The target was an HTH-type transcriptional regulator from Bacteriovoracales, or possibly one domain of it.

Target sequence: MSGKQEYLNTINNLGTFIQYWGFKSVHGKIWGFIYLSEEPVSTPQIVEFLGVSKGLVSVAINELLEYKLIVQLDKAKYGALTYVAASAPASTVREVLKNREIQILKNTESSLKALSKLNAQSCRDLNLSKEKAQELLGLTSSHRNLLSMVVKKNVNSVSDWRKLLERGLKFLKLGN

Starting binder sequence: GIDDDLERFARAVKKNPEFAKIGKRFVRKLEILVALTVDPDDPEAEELYDLGEEALDLLEEFAQ

Predicted complex (target, then binder):
Amino acid sequence: MSGKQEYLNTINNLGTFIQYWGFKSVHGKIWGFIYLSEEPVSTPQIVEFLGVSKGLVSVAINELLEYKLIVQLDKAKYGALTYVAASAPASTVREVLKNREIQILKNTESSLKALSKLNAQSCRDLNLSKEKAQELLGLTSSHRNLLSMVVKKNVNSVSDWRKLLERGLKFLKLGN
Amino acid sequence: GIDDDLERFARAVKKNPEFAKIGKRFVRKLEILVALTVDPDDPEAEELYDLGEEALDLLEEFAQ
């Protein structure tokens, strides 16, 4: 009981942790269970362990696969579809940023570009501030560019991290 | 370049408390990546967390 309870507590904490990165709790619980398991994990095992519906697990598994956080193993070898974690936790965090957060920023950027190009009549009809849309586009693009630089492993050593943080601090301290 | 993007982001967070809150979340994401990629026993690693904390303090001022 104590060991199983500690395991369940760990899984719940991984669920809470991943919400910090914008995922639902269930994604972190499923990923954590798959990562911590000694053997590849099947959907029925996830359903039984977490006590959540097959439909929820199926949707979450498909999303984890799409984000490249888990890998599906050959059914012929194991008699059923099974999954393993794609990488260690550090690489997993970078993949989440690359495949989910950066993609959301790209989609938002694309939408803002279209909105920023509407003519004056359309803006008046929608009561839309074109100036604010253009400002938000610039910020969104800068956010995506900075995040892309970090996740492409251009920043991996203490020296690289120091340069990034010091340069950011310099601009934060400049008067405007 | 990176300096242009950093400058634009810094300007935005100084002007708008909601963007300052976004900046705080970004710095916390960077601190997690530092913790996951840098040897915790590297004596220079503490300096990185000090820089991150200084950035968070400034962003907290801008977020009010």
């Amino acid at each position: 009981m104590s060991g199983k309870q500690e395991y369940l507590n760990t899984i719940n904490n991984l669920g809470t942790f991943i919400q910090y990165w914008g995922f639902k709790s269930v994604h972190g619980k499923i990923w954590g269970f798959i990562y911590l398991s000694e053997e590849p994990v099947s959907t029925p095992q996830i359903v039984e362990f977490l006590g959540v519906s097959k439909g929820l697990v199926s949707v979450a598994i498909n999303e984890l696969l799409e984000y490249k956080l888990i890998v599906q193993l050959d059914k012929a070898k194991y008699g059923a579809l099974t999954y393993v974690a794609a990488s260690a936790p550090a690489s997993t965090v970078r993949e989440v940023l690359k495949n989910r957060e950066i993609q959301i920023l790209k989609n938002t950027e694309s939408s803002l570009k279209a909105l920023s190009k509407l003519n004056a009549q359309s803006c008046r009809d929608l009561n839309l501030s074109k100036e604010k849309a253009q400002e938000l586009l610039g910020l969104t693009s800068s956010h995506r560019n900075l995040l892309s630089m970090v996740v492409k492993k251009n920043v991996n050593s203490v020296s690289d991290w120091r340069k990034l943080l010091e340069r950011g601090l310099k601009f934060l301290k400049l008067g405007n | 370049g990176i300096d242009d993007d950093l400058e634009r982001f810094a300007r935005a967070v100084k002007k708008n408390p909601e963007f300052a809150k976004i900046g705080k979340r970004f710095v916390r994401k960077l601190e997690i990546l530092v913790a996951l990629t840098v040897d915790p026993d590297d004596p220079e690693a503490e300096e990185l967390y000090d820089l991150g904390e200084e950035a968070l303090d400034l962003l907290e001022e801008f977020a009010q």

All structures and binding outcomes here came from computation, and none was measured.

## Mutant 1

D5E, L6F and V38S made a poorer predicted binder than the starting design, which remained the parent sequence. In the binder's first helix, Asp5 had hydrogen-bonded to the target's Ser142 and Asn145; the longer glutamate lost both bonds. Phe6 kept leucine's partners, while loop residue Ser38 nearly lost the target's Val158. Either loss may have contributed.

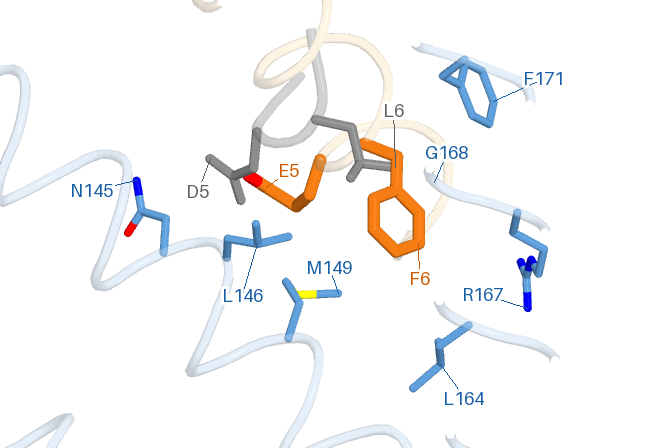
L6F and D5E near the target's Asn145, Leu146 and Phe171, with old side chains gray, new ones orange and target residues blue. Dashes in these pictures mark polar contacts in a single prediction; the text follows the consensus of the predictions, so the two can differ.

## Mutant 2

V38Y left predicted binding about the same. The loop tyrosine retained valine's contact with the target's Val158 and added hydrogen bonds to the backbone of Asn156 and Ser157. These brought no net gain, and the swap was dropped.

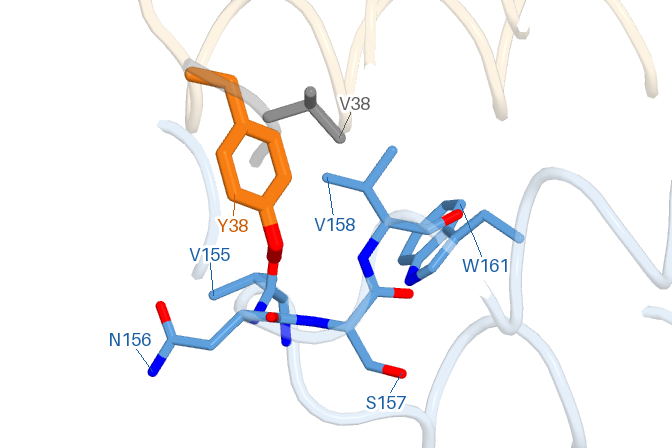
V38Y beside the target's Asn156, Ser157 and Val158.

## Mutant 3

The calculation was essentially indifferent to F26Y. In the binder's second helix, Phe26 had rested against the target's His143, Leu146 and Leu147. Tyrosine hydrogen-bonded to His143 but lost Leu146, possibly an even trade. Phe26 stayed.

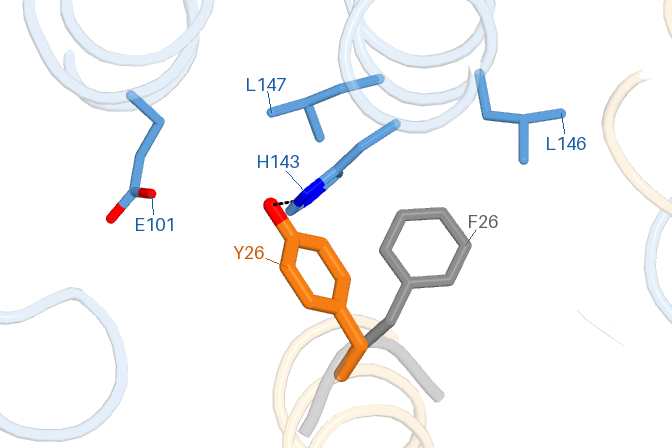
F26Y with the target's His143, Leu146 and Leu147.

## Mutant 4

E7L, K29A and L36W underperformed in silico and were discarded. Leu7 still touched the target's Phe171, but Ala29 gave up lysine's salt bridge to the target's Glu101. Leu36, late in the second helix, had nestled against the target's Ala90 and Val93. Tryptophan met the target's Leu14 instead, suggesting it was too bulky for that spot.

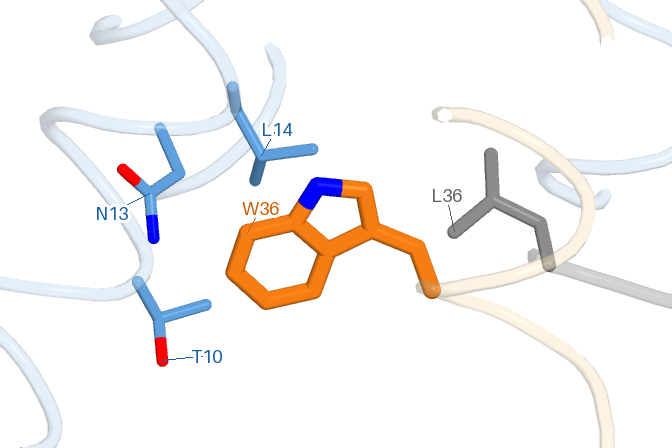
L36W near the target's Thr10, Asn13 and Leu14, with the old binder overlaid on the new pose.

## Mutant 5

The calculation disfavored L6K, E7Y and R8Y, so the parent sequence stood. Lys6 brought a charge into a largely hydrophobic patch and lost leucine's contacts with the target's Leu164 and Gly168. Tyr7 stayed on the target's Phe171, but the hydrogen bonds from binder positions 5 and 8 to the target's Ser142 both disappeared.

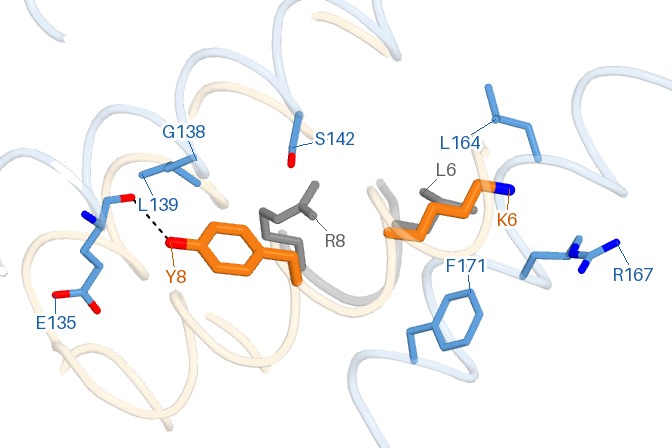
L6K and R8Y with the target's Ser142, Leu164, Arg167 and Phe171.

## Mutant 6

E7M, L33F and L36K gave a poorer predicted binder and were not kept. Met7 preserved the contact with the target's Phe171. In the second helix, Phe33 traded the target's Val93 for Arg94, and Lys36 found no stable partner. Both leucines had covered Val93, so uncovering that hydrophobic residue was a plausible cost.

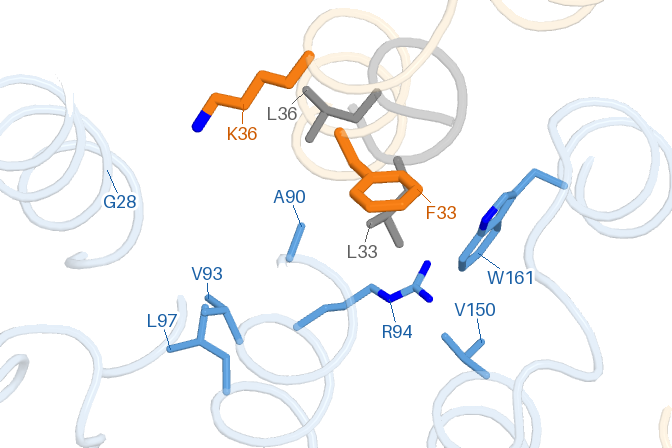
L33F and L36K near the target's Ala90, Val93, Arg94 and Trp161.

## Mutant 7

F9M outperformed the parent sequence in silico and replaced it. In the first helix, Phe9 had leaned on the target's Leu139 and Leu146, whereas methionine lay against Ser142 and His143. A flexible, unbranched chain may have fitted better than a rigid ring, though the contacts alone did not explain the gain.

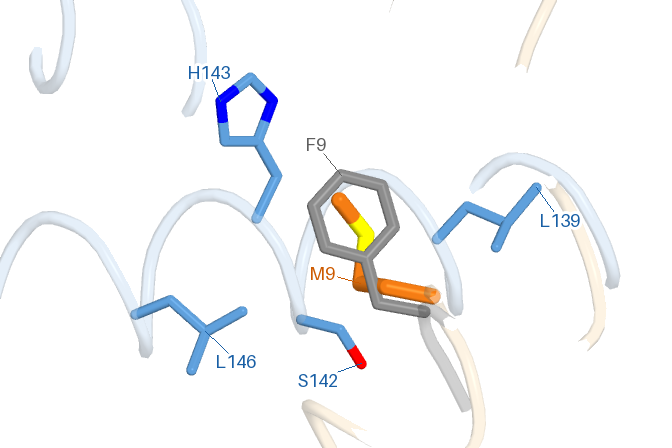
F9M among the target's Leu139, Ser142, His143 and Leu146.

## Mutant 8

A12L, I32M and D42H were favored by the calculation and joined Met9 in the parent sequence. Ala12, in the first helix, had reached only the target's Leu139; leucine also covered Glu135 and Gly138. Met32 kept isoleucine's aromatic partners on the target, and loop residue His42 settled against the target's Val158, which aspartate had only grazed. Broader coverage probably helped, but no swap was tested alone.

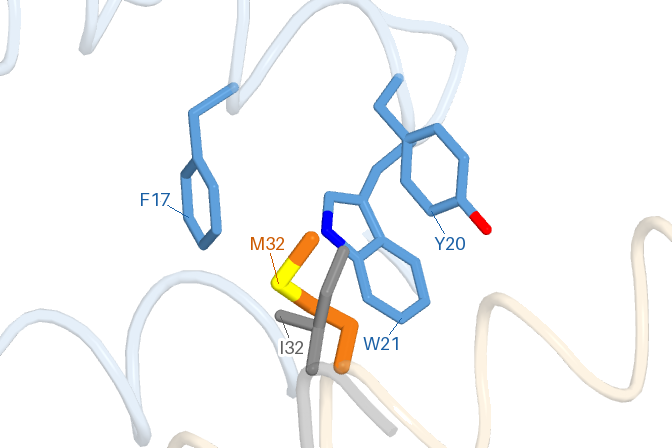
I32M against the target's Phe17, Tyr20 and Trp21.

## Mutant 9

With L6Q, M9I and L59M, the design was a far poorer predicted binder and was set aside. No reliable pose emerged, so the new contacts were unknown. Glutamine made a hydrophobic anchor polar, and isoleucine put a branched chain where Met9 had met the target's Leu139 and His143. In the third helix, Leu59 had touched the target's Leu172.

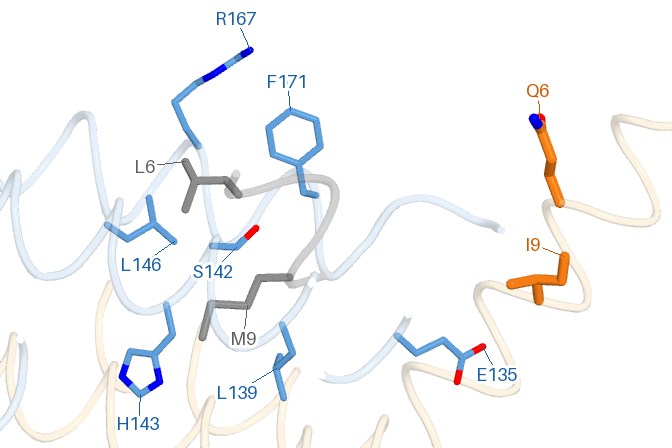
M9I and L6Q near the target's His143, Leu146 and Phe171, with the mutant overlaid on the earlier pose.

## Mutant 10

R28I, E47D and L51I made little difference in silico and were not adopted. Arg28 had only brushed the target's Tyr20, so isoleucine had little to lose. In the third helix, Asp47 preserved the salt bridge to the target's Arg162, while Ile51 kept the target's Leu165 and Glu166 and added Leu169.

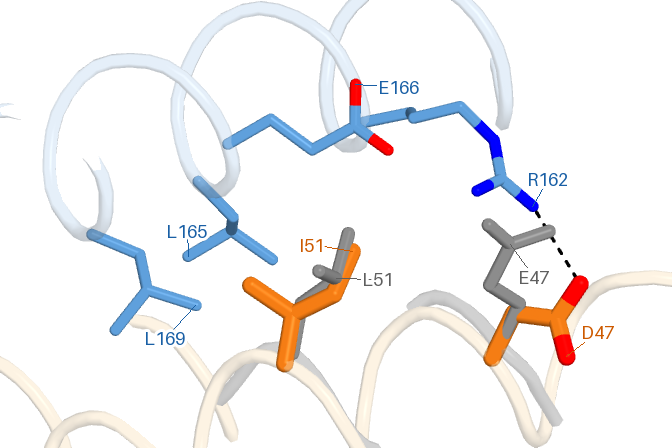
L51I and E47D with the target's Arg162, Leu165, Glu166 and Leu169.

## Mutant 11

K15E, L33V and E47Q underperformed the parent sequence in silico, leaving it unchanged. Lys15, in the first helix, had formed a salt bridge with the target's Glu135; glutamate put like charges together. Neutral Gln47 lost the bridge to the target's Arg162. The shorter Val33 left the target's Val93 and Leu97, though it gained Val150. Each was a plausible cost.

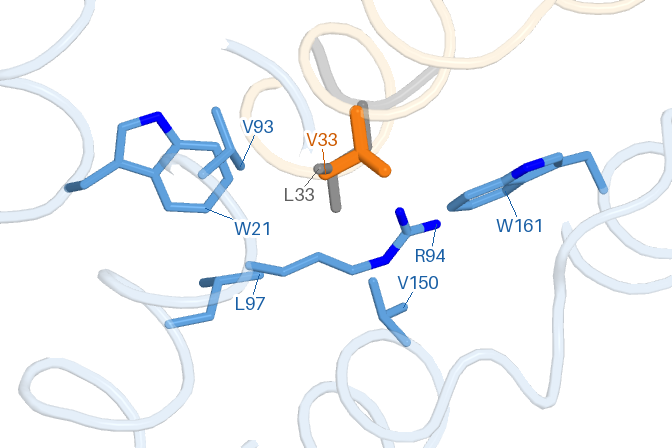
L33V near the target's Val93, Leu97, Val150 and Trp161.

## Mutant 12

The calculation strongly disfavored E7R, K14I and V38A, and none was kept. Lys14, in the first helix, had hydrogen-bonded to the target's backbone at Phe171, Leu172 and Leu174. Isoleucine had no side-chain donor and touched only the target's Gly175, a likely source of the drop. Ala38 also withdrew from the target's Val158, while Arg7 stayed on Phe171.

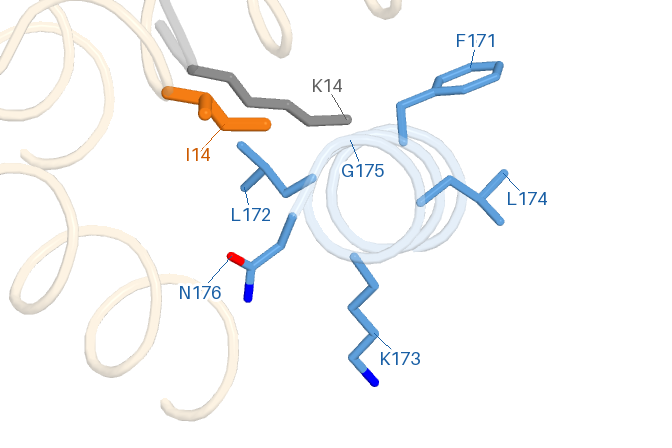
K14I beside the target's Phe171, Leu172, Leu174 and Gly175.

## Mutant 13

E47D, E54H and L58I performed on a par with the parent sequence in silico and were dropped. Along the third helix, Asp47 again paired with the target's Arg162, and Ile58 still touched Lys173. His54 stayed against the target's Leu169 but lost the salt bridge to Lys173, suggesting that this bridge contributed little.

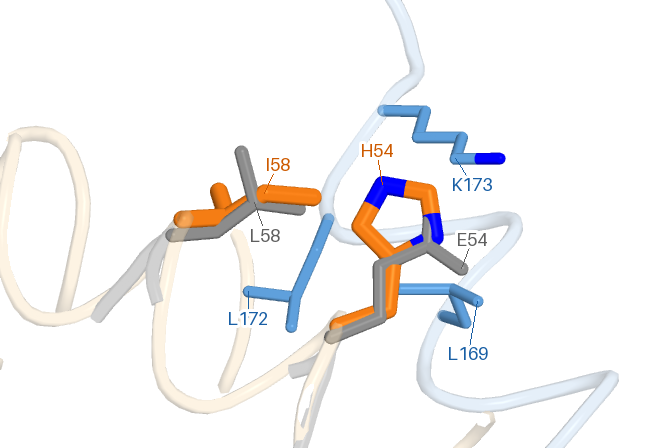
L58I and E54H with the target's Leu169, Leu172 and Lys173.

## Mutant 14

R8P, L30D and E47Y produced a much poorer predicted binder, with no trustworthy pose, and were rejected. Aspartate placed a charge where Leu30, in the second helix, had met the target's hydrophobic Trp161 and Leu164. Pro8 may have distorted the first helix, and Tyr47 could not form a salt bridge with the target's Arg162.

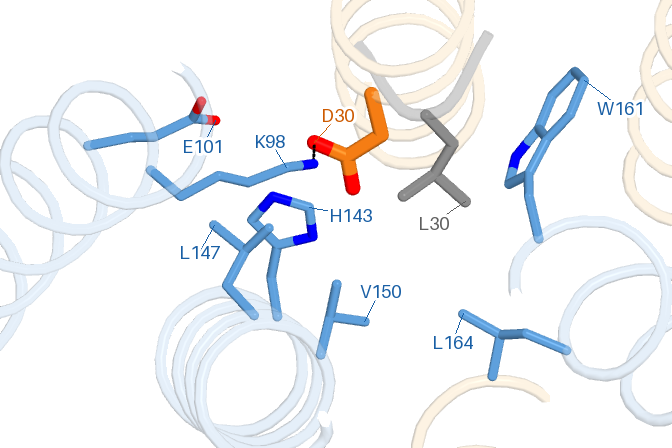
L30D near the target's Val150, Trp161 and Leu164.

## Mutant 15

D3I, R28F and T37I underperformed badly in silico and were discarded. The binder could not be placed with confidence. Asp3 had paired with the target's Arg167, and Thr37, late in the second helix, had hydrogen-bonded to the target's Trp161. Isoleucine could do neither, which may have mattered more than replacing the peripheral Arg28.

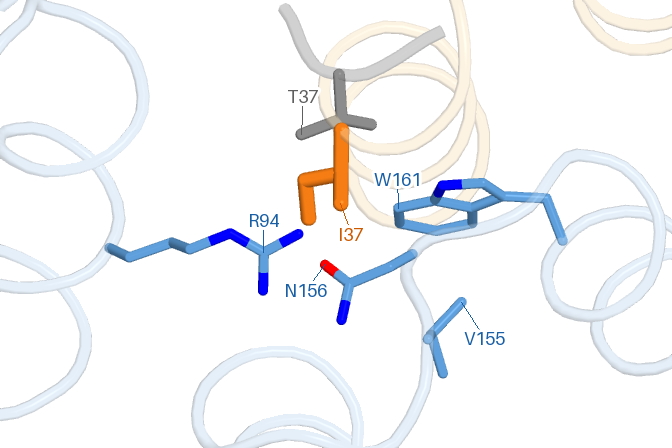
T37I near the target's Asn156 and Trp161, with the mutant overlaid on the earlier pose.

## Mutant 16

L12D, V34L and F62Y were disfavored by the calculation, so the parent sequence stayed. Asp12 largely abandoned the surface leucine had covered, perhaps partly repelled by the target's Glu135. Leu34 remained against the target's Trp161. Tyr62, in the third helix, gained a hydrogen bond to the backbone of the target's Leu172 without rescuing the mutant.

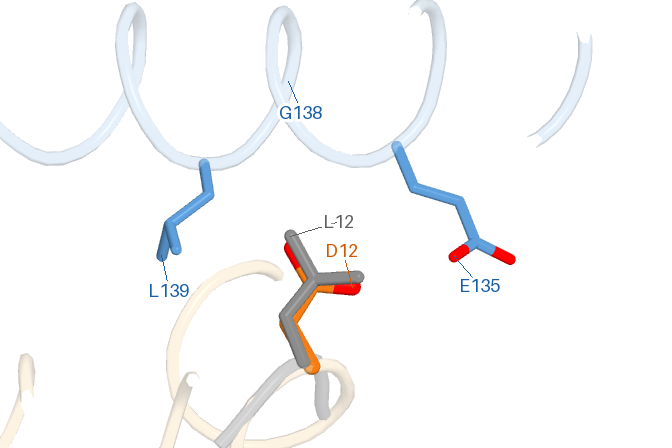
L12D with the target's Glu135, Gly138 and Leu139.

## Mutant 17

E7F was neutral in silico and was not retained. The ring kept glutamate's contact with the target's Phe171 and added Leu174. Every residue tried at this binder position had reached Phe171, suggesting a tolerant site where extra hydrophobic contact earned little.

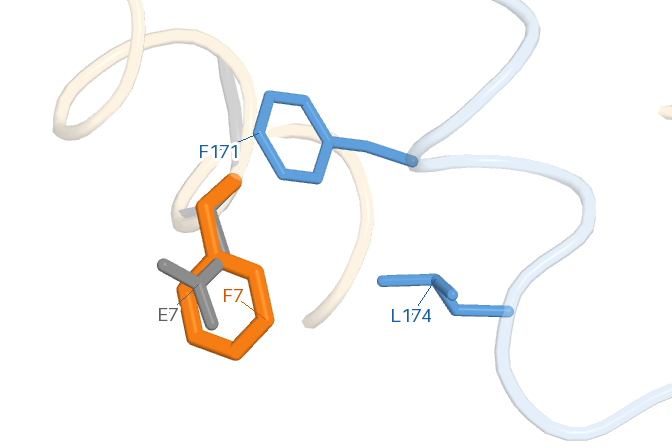
E7F beside the target's Phe171 and Leu174.

## Mutant 18

I2V, I22V and K29I yielded a better predicted binder and became the parent sequence. Val2 stayed against the target's Met149, and Val22 added the target's His143 to its Leu139 contact. In the second helix, Ile29 exchanged lysine's partners, the target's Trp21 and Glu101, for Leu97 and Leu147, while the binder's Arg25 took up the salt bridge to Glu101. Gaining hydrophobic contact with that charge still paired may have helped, though the swaps were not separated.

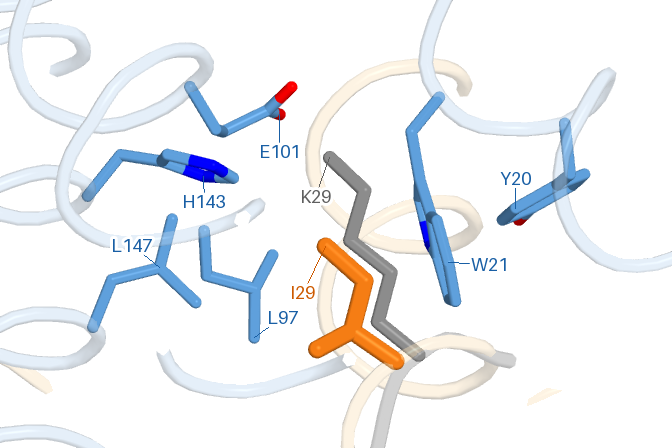
K29I among the target's Trp21, Leu97, Glu101 and Leu147.

## The overall best design

Mutant 18 was the best design, a far better predicted binder than the start, with a confidently modelled interface. It carried I2V, F9M, A12L, I22V, K29I, I32M and D42H.

Final binder sequence: GVDDDLERMARLVKKNPEFAKVGKRFVRILEMLVALTVDPDHPEAEELYDLGEEALDLLEEFAQ

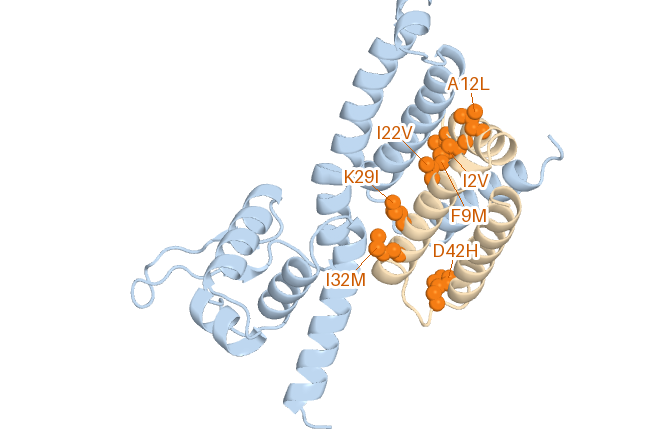
The final complex, with the target pale blue, the binder pale orange and side chains that differ from the start as orange spheres.

## What the predictions favored

The predictions favored broad hydrophobic coverage by mostly medium-sized side chains. In the first helix, that meant Leu6 against the target's Leu146, Leu164 and Phe171, Met9 against His143, and Leu12 over Leu139. F9M was the only gain traced to a single swap. In the second helix, binder residues Phe26, Ile29, Leu30, Met32, Leu33 and Leu36 covered the target's hydrophobic surface around Trp21, Val93, Leu97, Leu147 and Trp161. In the third, Leu48 lay against the target's Trp161 and Leu165.

The favored designs also kept their polar links: binder Asp3 to target Arg167, Asp5 to Ser142 and Asn145, Arg8 to Ser142, Lys14 to the backbone around Phe171, Lys15 to Glu135, and Thr37 to Trp161. Binder position 47 accepted either acidic residue near the target's Arg162, and positions 7, 51, 54 and 58 tolerated swaps without gain.

The predictions argued against charged or polar residues at binder positions 6, 30 and 36, acids near the target's Glu135, and proline within the first helix. They also disfavored large aromatics at binder positions 6, 33 and 36, and smaller residues at 33 and 38. All of these warnings came from mutants with several swaps, so each remained an inference.